# Tuning a minibinder against a mycobacterial thioredoxin

The starting design is a helical, 70-residue minibinder modelled against thioredoxin from Mycobacteriaceae, a small redox protein.

Target sequence: MSTQDITAAKFNETITDNEIVLVDFWAEWCGPCKAFAPTFTASSDKHPDVVHAKVDTEAEPGLAQAAEIQAIPTLMAFKKGHMVFRHSGMLPAKELDNVIAKIKEFDVEAAIAADAGSEQS

Starting binder: SLALMRRFFYELLSDELQPVMDEAIRENGGRPTRKVAKKFLRRIKEEGINVSEEDYQFYKSELFYYFKEQ

Predicted structure:
């Protein structure tokens, strides 16, 4: 398995230490979460350069609350430590693959500079 | 931030859908409110743009989250 189970203690370092991180928030009681798991695992095999992390919301209720998880599964995507994507519900394999491809192309630093109103002065 | 995620979401849209989003925002005075999401989804149906049911539901759920300012 190339997915990683992470705790609240490892969450921030995982996001900051890796260029692209996907996080699947799940729980054992959640049927749709279990249905999504094979898609997420297959993605981790296809994209070994992208960290595929899993957070058990029953084991990490404080992290789930801080992340404002209101429904599961929820997928979050981070690039260079910034959240760029969030989706609640199952995501089809084709769409997940497209999201990853677009994350790789996305210039996060330029986008942040544009939002901050960076001036050429 | 929501602005960063809106920029990324725009890049997920096809070449056909990006102008539909631009027009929905412009019609809403440039404000990224939930009315933008409603206008965008309505135009997809009205213009007969070929979007799978799967993609349509994806856009619907994401737009509510990202376009909730003001």
């Amino acid at each position: 398995m190339s997915t990683q189970d992470i705790t609240a203690a490892k969450f921030n370092e995982t996001i900051t230490d890796n260029e692209i991180v996907l996080v699947d928030f799940w729980a054992e009681w959640c049927g749709p979460c279990k249905a999504f798991a094979p898609t997420f695992t297959a993605s981790s095999d296809k994209h070994p350069d992208v960290v595929h992390a899993k957070v058990d919301t029953e084991a990490e209720p404080g992290l789930a609350q801080a992340a404002e998880i209101q429904a599961i599964p929820t997928l979050m995507a981070f690039k260079k430590g910034h959240m760029v994507f969030r989706h609640s519900g199952m995501l089809p394999a084709k769409e997940l693959d497209n999201v990853i491809a677009k994350i790789k192309e996305f210039d996060v630093e330029a986008a942040i500079a544009a939002d901050a109103g960076s001036e050429q002065s | 931030s929501l602005a960063l995620m809106r920029r990324f979401f725009y890049e997920l849209l096809s070449d056909e859908l990006q102008p539909v989003m631009d027009e929905a925002i412009r019609e809403n005075g440039g404000r990224p409110t939930r009315k933008v999401a409603k206008k965008f989804l309505r135009r997809i149906k009205e213009e007969g743009i070929n979007v799978s049911e799967e993609d349509y539901q994806f856009y619907k759920s994401e737009l509510f989250y990202y376009f909730k300012e003001q």

The binder presents two helices to the target. On helix 1, L4, M5, F8 and L12 cover a largely hydrophobic patch formed by target M83, V84, F85, V99 and F106, while R7 makes a salt bridge with target D115. On helix 4, F58, E62, Y65 and Y66 lie along the target strand containing F85, R86 and H87.

Every structure and binding verdict here is a prediction, with no experimental data behind it. Each candidate carries replacements in the binder and is compared with the parent sequence, the best design up to that point.

## 1. M5W and F8E

The verdict on M5W with F8E is sharply reduced predicted binding. In the parent sequence, M5 rests on target M83, V84 and F85, and F8 spans target V84, F85, V99, K102, I103 and F106. The candidate has no reliable pose, so its contacts are unknown. Burying a carboxylate in this greasy patch is likely costly, and tryptophan may crowd the strand, but the two effects cannot be separated. Both replacements are dropped.

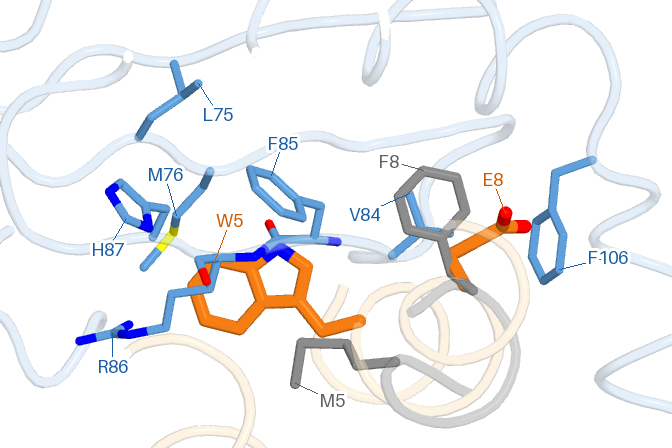
F8E and M5W overlaid on the parent's pose near target V84, F85, R86 and F106, with old side chains gray, new ones orange and target residues blue. These views use one predicted model apiece and draw its polar contacts as dashes; the text goes by what most predictions agree on, which may be fewer bonds.

## 2. F8I and E62I

In the model, F8I and E62I probably leave the binder binding the target about as tightly. The shorter I8 reaches only target I103 and F106. I62 gives up glutamate's hydrogen bond to target H87, but still lies against that ring and adds target F85. A loss on helix 1 may be offsetting a gain on helix 4. The parent sequence stands.

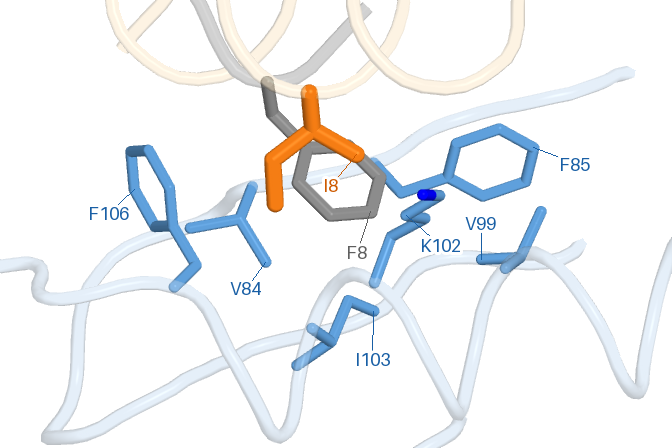
F8I beside target V84, F85, V99, K102, I103 and F106.

## 3. R7F and E11S

Predicted binding verdict, R7F and E11S in the binder: worsened. F7 keeps arginine's neighbours, target F106, A111 and D115, but cannot form the salt bridge with D115. S11 loses glutamate's contact with target F106 and only grazes K102. The missing charge pair is a plausible cause, though either replacement could contribute. Neither is kept.

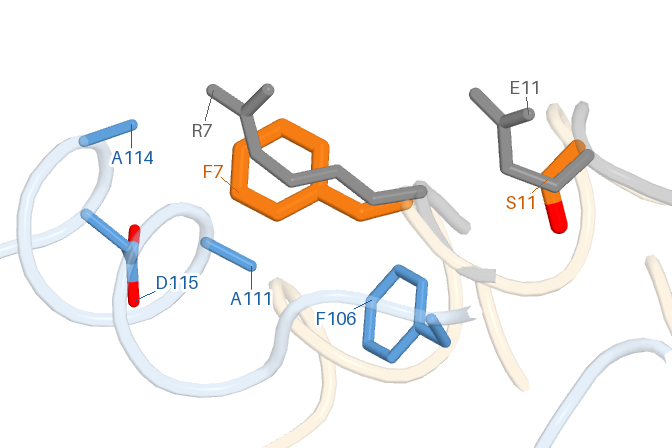
R7F and E11S with target F106, A111, A114 and D115.

## 4. E62W

The verdict on E62W is reduced predicted binding. Tryptophan trades the hydrogen bond to target H87 for packing against target F85 and H87, and binder S61 now hydrogen-bonds to H87. On helix 1, L4 loses target I112. The indole may be too bulky to fit without disturbing the rest of the interface. The parent sequence is unchanged.

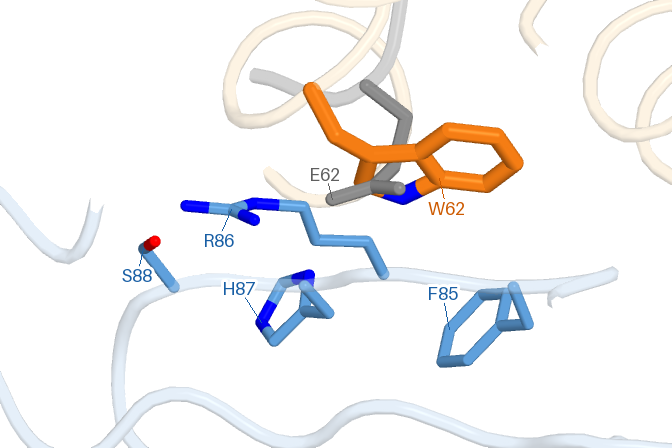
E62W beside target F85, R86, H87 and S88.

## 5. E62L

E62L probably leaves the binder binding the target more tightly, according to the prediction. Leucine sits against target F85 and H87, and binder S61 again takes over the hydrogen bond to H87. Tryptophan gains the same contacts, so the difference is presumably fit: a medium-sized aliphatic side chain covers these rings without costing contacts elsewhere. This candidate becomes the parent sequence.

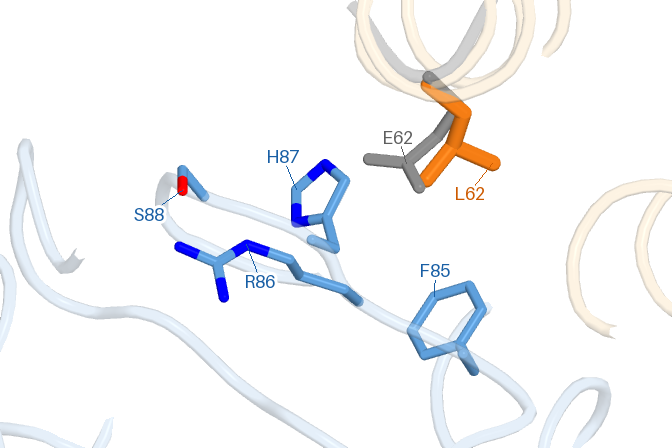
E62L beside target F85, R86, H87 and S88.

## 6. E11S and K38E

Predicted binding verdict, E11S and K38E in the binder: steady. Glutamate 11 leans on target F106, whereas serine just brushes F106 and K102. Position 38, on helix 3, has no lasting target contact with either charge. Since E11S is tolerated here, R7F looks the likelier source of the loss in candidate 3. Neither replacement is carried forward.

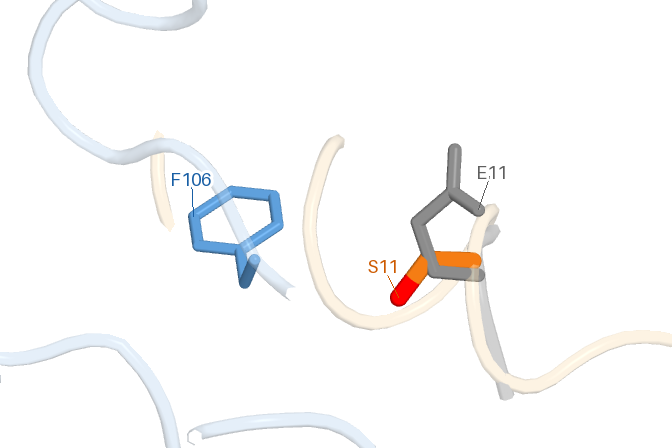
E11S beside target F106.

## 7. M21L and Y65R

The verdict on M21L with Y65R is improved predicted binding. Position 21, on helix 2, stays clear of the target. R65 lies against target R86 as tyrosine does, and adds a hydrogen bond to target S88, although it brings two positive charges close together. That bond could help, as could an effect of L21 on the binder's own fold, and the pairing cannot distinguish them. Both enter the parent sequence.

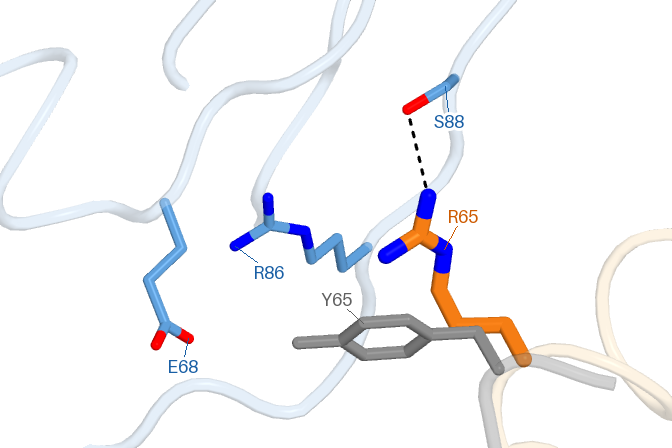
Y65R with target E68, R86 and S88.

## 8. L4N and F58I

The model suggests that L4N and F58I leave the binder binding the target less tightly. L4 fits against target H82, V84 and F106, while the polar N4 only skims the area. I58 holds target H87, L91 and E95 and gains P92, but loses the phenyl ring's contact with F85. Both replacements thin the cover over hydrophobic target residues, a likely reason for the decline. Both are dropped.

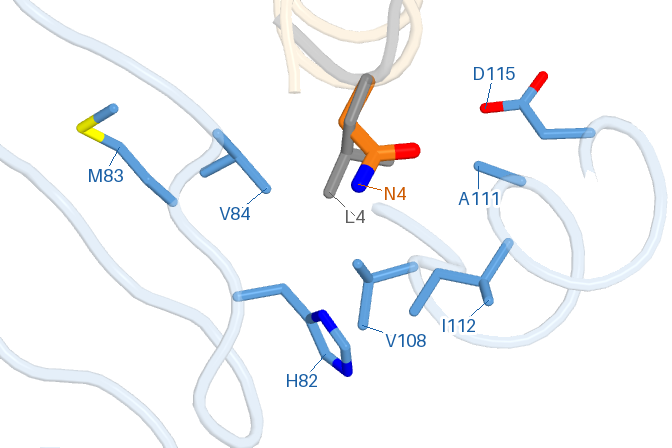
L4N near target H82, M83, V84, A111, I112 and D115.

## 9. R7N and R65I

Predicted binding verdict, R7N and R65I in the binder: worsened. N7 keeps target F106 but loses A111, and the salt bridge to D115 becomes a hydrogen bond from a neutral amide. I65 makes no stable contact, giving up both target R86 and S88. Either loss could matter, and this is again a setback in which R7 is removed. The parent sequence stands.

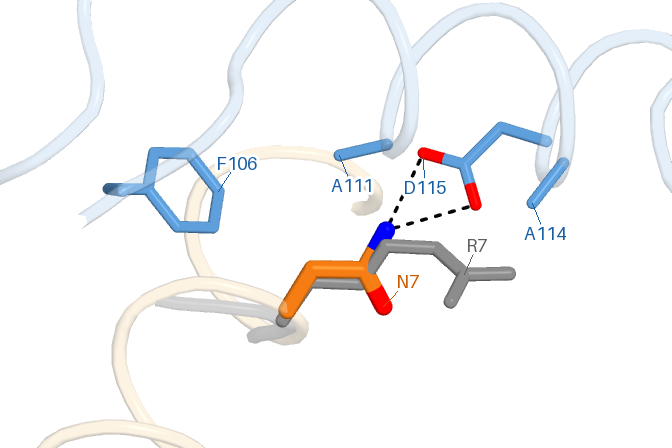
R7N with target F106, A111, A114 and D115.

## 10. F58L and L62I

The verdict on F58L with L62I is essentially unchanged predicted binding. L58 retains target H87, L91 and E95 but loses F85, while I62 retains F85 and loses H87. Binder R65 also loses its hydrogen bond to target S88. Between them, the new side chains still cover both target rings, which may be why the pair is tolerated. It is not adopted.

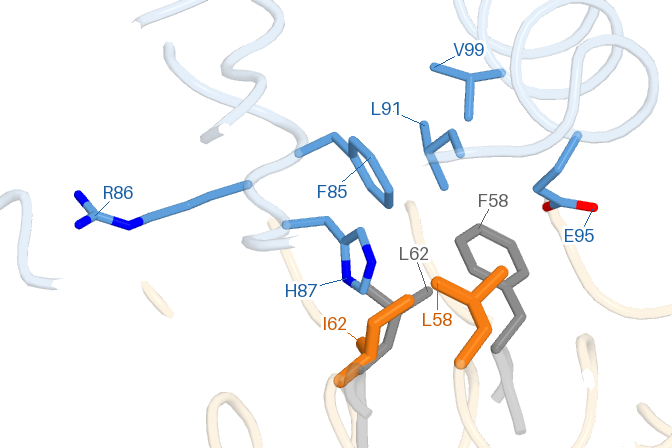
F58L and L62I with target F85, H87, L91 and E95.

## 11. F67Y

F67Y is expected to leave the binder binding the target about as tightly. This loop position follows helix 4 and has no persistent target contact with either ring, so the added hydroxyl has no evident target partner. The parent sequence keeps F67.

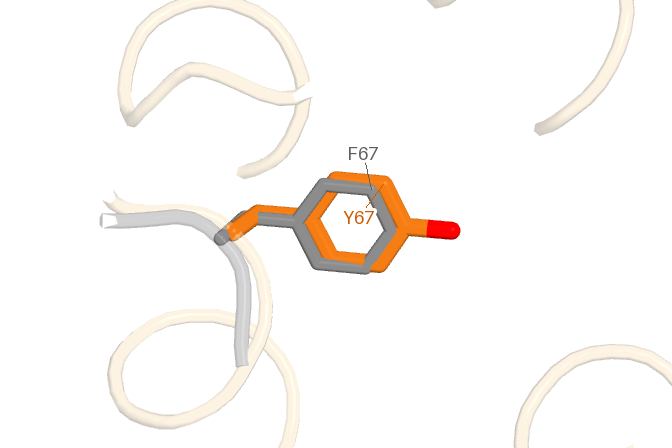
F67Y, with no target residue close enough to be drawn.

## 12. D55S

Predicted binding verdict, D55S in the binder: steady. On helix 4, D55 sits near the like charge of target E95, and serine turns that encounter into a hydrogen bond. The chemistry looks favorable, yet no clear gain follows, perhaps because water screens charges and competes for hydrogen bonds at the interface rim. D55 stays.

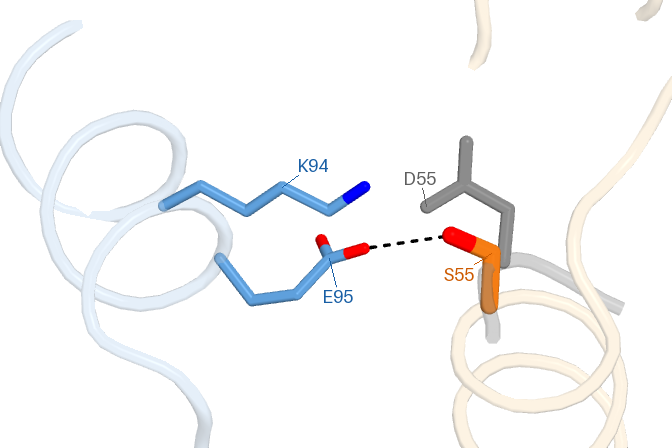
D55S beside target K94 and E95.

## 13. M5V and L62T

The verdict on M5V with L62T is greatly reduced predicted binding. V5 keeps target M83 and V84 but falls short of F85. The small, polar T62 also loses F85 and hardly reaches H87, and binder R65 loses its bond to target S88. Withdrawing from F85 on both helices at once may explain the size of the drop, though neither replacement is tested alone. Both are discarded.

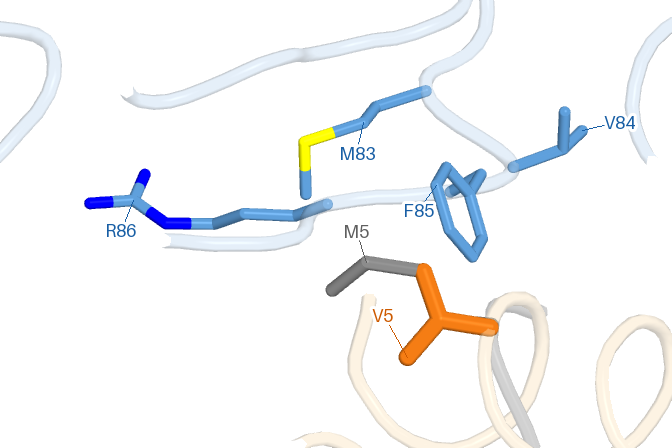
M5V with target M83, V84, F85 and R86.

## 14. P19A and K38E

By prediction, P19A and K38E probably leave the binder binding the target just as tightly. Neither position, on helices 2 and 3 respectively, engages the target before or after. Alanine generally suits a helix better than proline, but no benefit shows in this pairing. The parent sequence is retained.

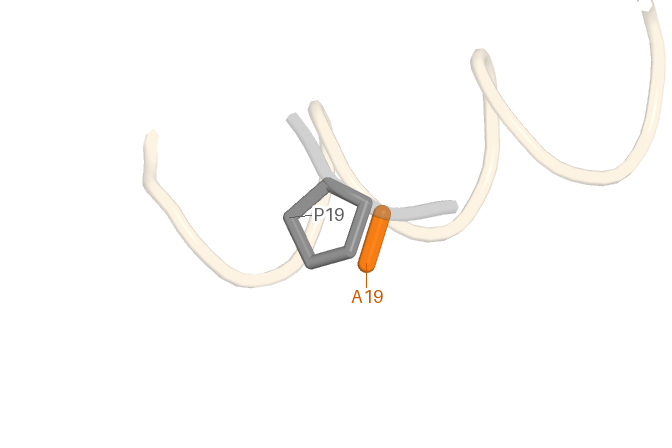
P19A, with no target residue close enough to be drawn.

## 15. F8L and R65Y

Predicted binding verdict, F8L and R65Y in the binder: steady. L8 preserves the phenylalanine's contacts except for target V99. Y65 rests on target R86, with neither the S88 hydrogen bond nor the nearby like charge. Leucine appears to be an adequate hydrophobic substitute, and the harmless return to tyrosine cautions against crediting R65 alone for candidate 7. Neither replacement is kept.

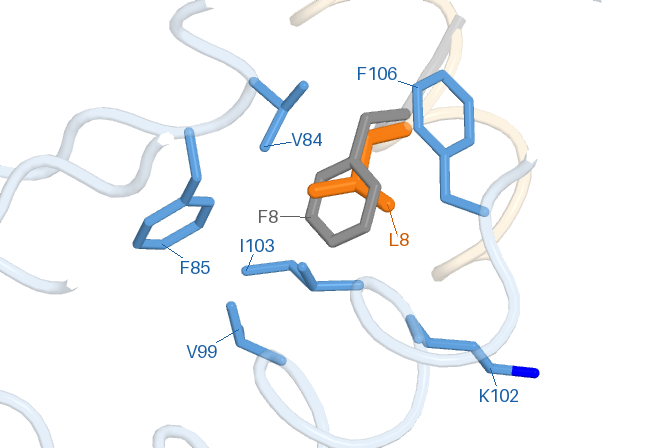
F8L beside target V84, F85, V99, K102, I103 and F106.

## 16. F8M and E11Y

The verdict on F8M with E11Y is about unchanged predicted binding. M8 holds target V84, K102, I103 and F106 but gives up F85 and V99. Y11 meets target F106, as glutamate does. Position 8 seems to accept several hydrophobic shapes, and a ring at 11 brings no visible advantage. The parent sequence stands.

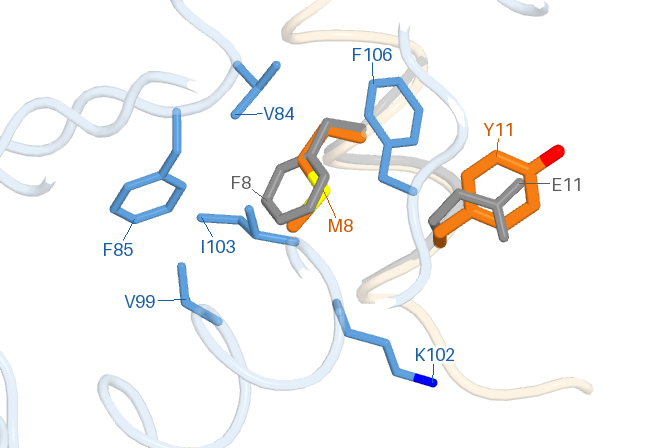
F8M and E11Y with target V84, F85, V99, K102, I103 and F106.

## 17. Y10R and P19A

Y10R and P19A probably leave the binder binding the target more tightly in the model. Neither position 10, on helix 1, nor position 19 has a lasting target contact, so the contacts do not explain the gain. P19A shows no benefit in candidate 14, which points tentatively to Y10R or the combination, perhaps acting through helix stability or overall charge. Both join the parent sequence.

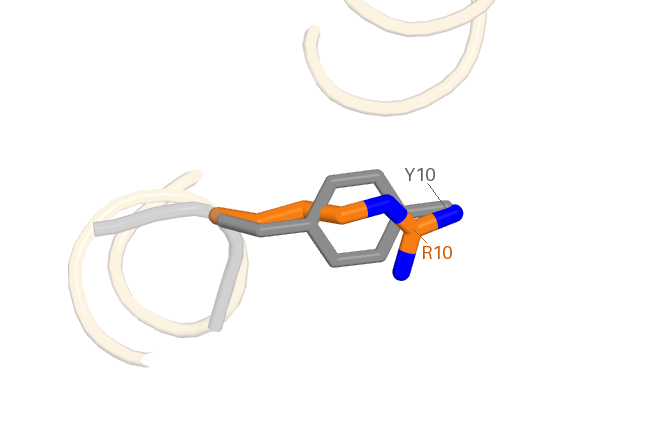
Y10R, with no target residue close enough to be drawn.

## 18. K35E and E47R

Predicted binding verdict, K35E and E47R in the binder: steady. These opposite charge reversals lie on helix 3, out of contact with the target, and leave the net charge as it is. Binder E54 loses its contact with target P92 at no apparent cost. Neither replacement is carried forward.

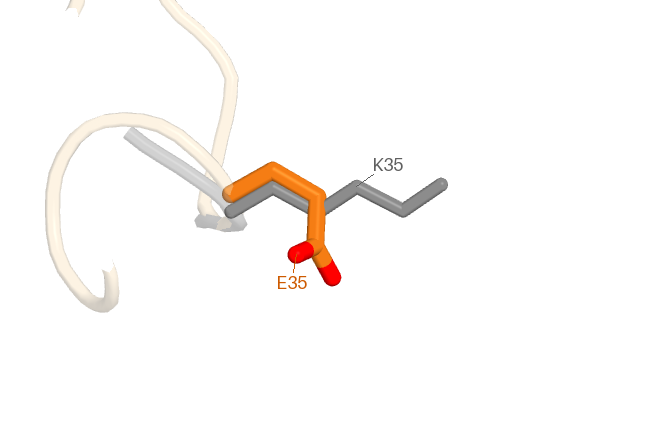
K35E, with no target residue close enough to be drawn.

## The resulting design

The best design is candidate 17, which carries Y10R, P19A, M21L, E62L and Y65R. Its predicted binding is far better than that of the starting design, and its interface is modelled with confidence.

Final binder: SLALMRRFFRELLSDELQAVLDEAIRENGGRPTRKVAKKFLRRIKEEGINVSEEDYQFYKSLLFRYFKEQ

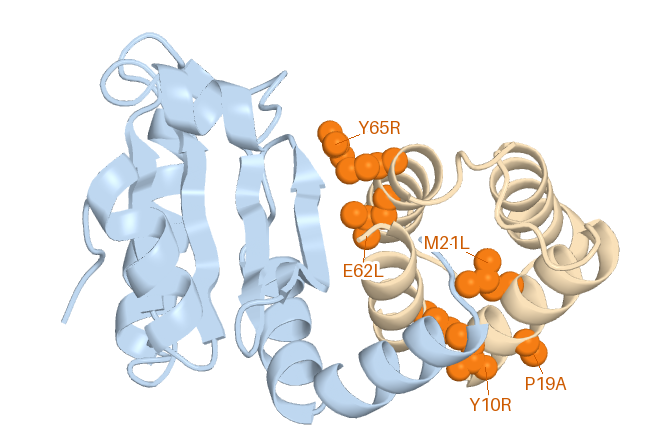
The final complex, with the target pale blue, the binder pale orange and side chains that differ from the start as orange spheres.

## What this target wants

The predictions favor hydrophobic cover over target V84, F85 and F106, supplied by binder L4, M5, F8 and L12 on helix 1 and F58 and L62 on helix 4. The clearest single lesson is at position 62, where leucine outperforms both glutamate and the bulkier tryptophan. In paired replacements, isoleucine is tolerated at 62, leucine at 58, and leucine, methionine or isoleucine at 8.

Around that core, the predictions favor arginine at 7 opposite target D115, and a long or aromatic side chain at 65, arginine or tyrosine, against target R86. In the final model, binder S61 hydrogen-bonds to target H87 and Y66 to the backbone of target R86. Positions 11 and 55 are more forgiving. Replacements away from the interface can also help, for reasons the contacts do not reveal.

What the predictions disfavor is charge, polarity or poorly matched size in the core. Candidates with glutamate at 8, asparagine at 4, threonine at 62, isoleucine at 58, or tryptophan or valine at 5 all fare worse, though these are tested only in pairs. Above all, the modelled results argue against uncovering target F85 from both helices at once.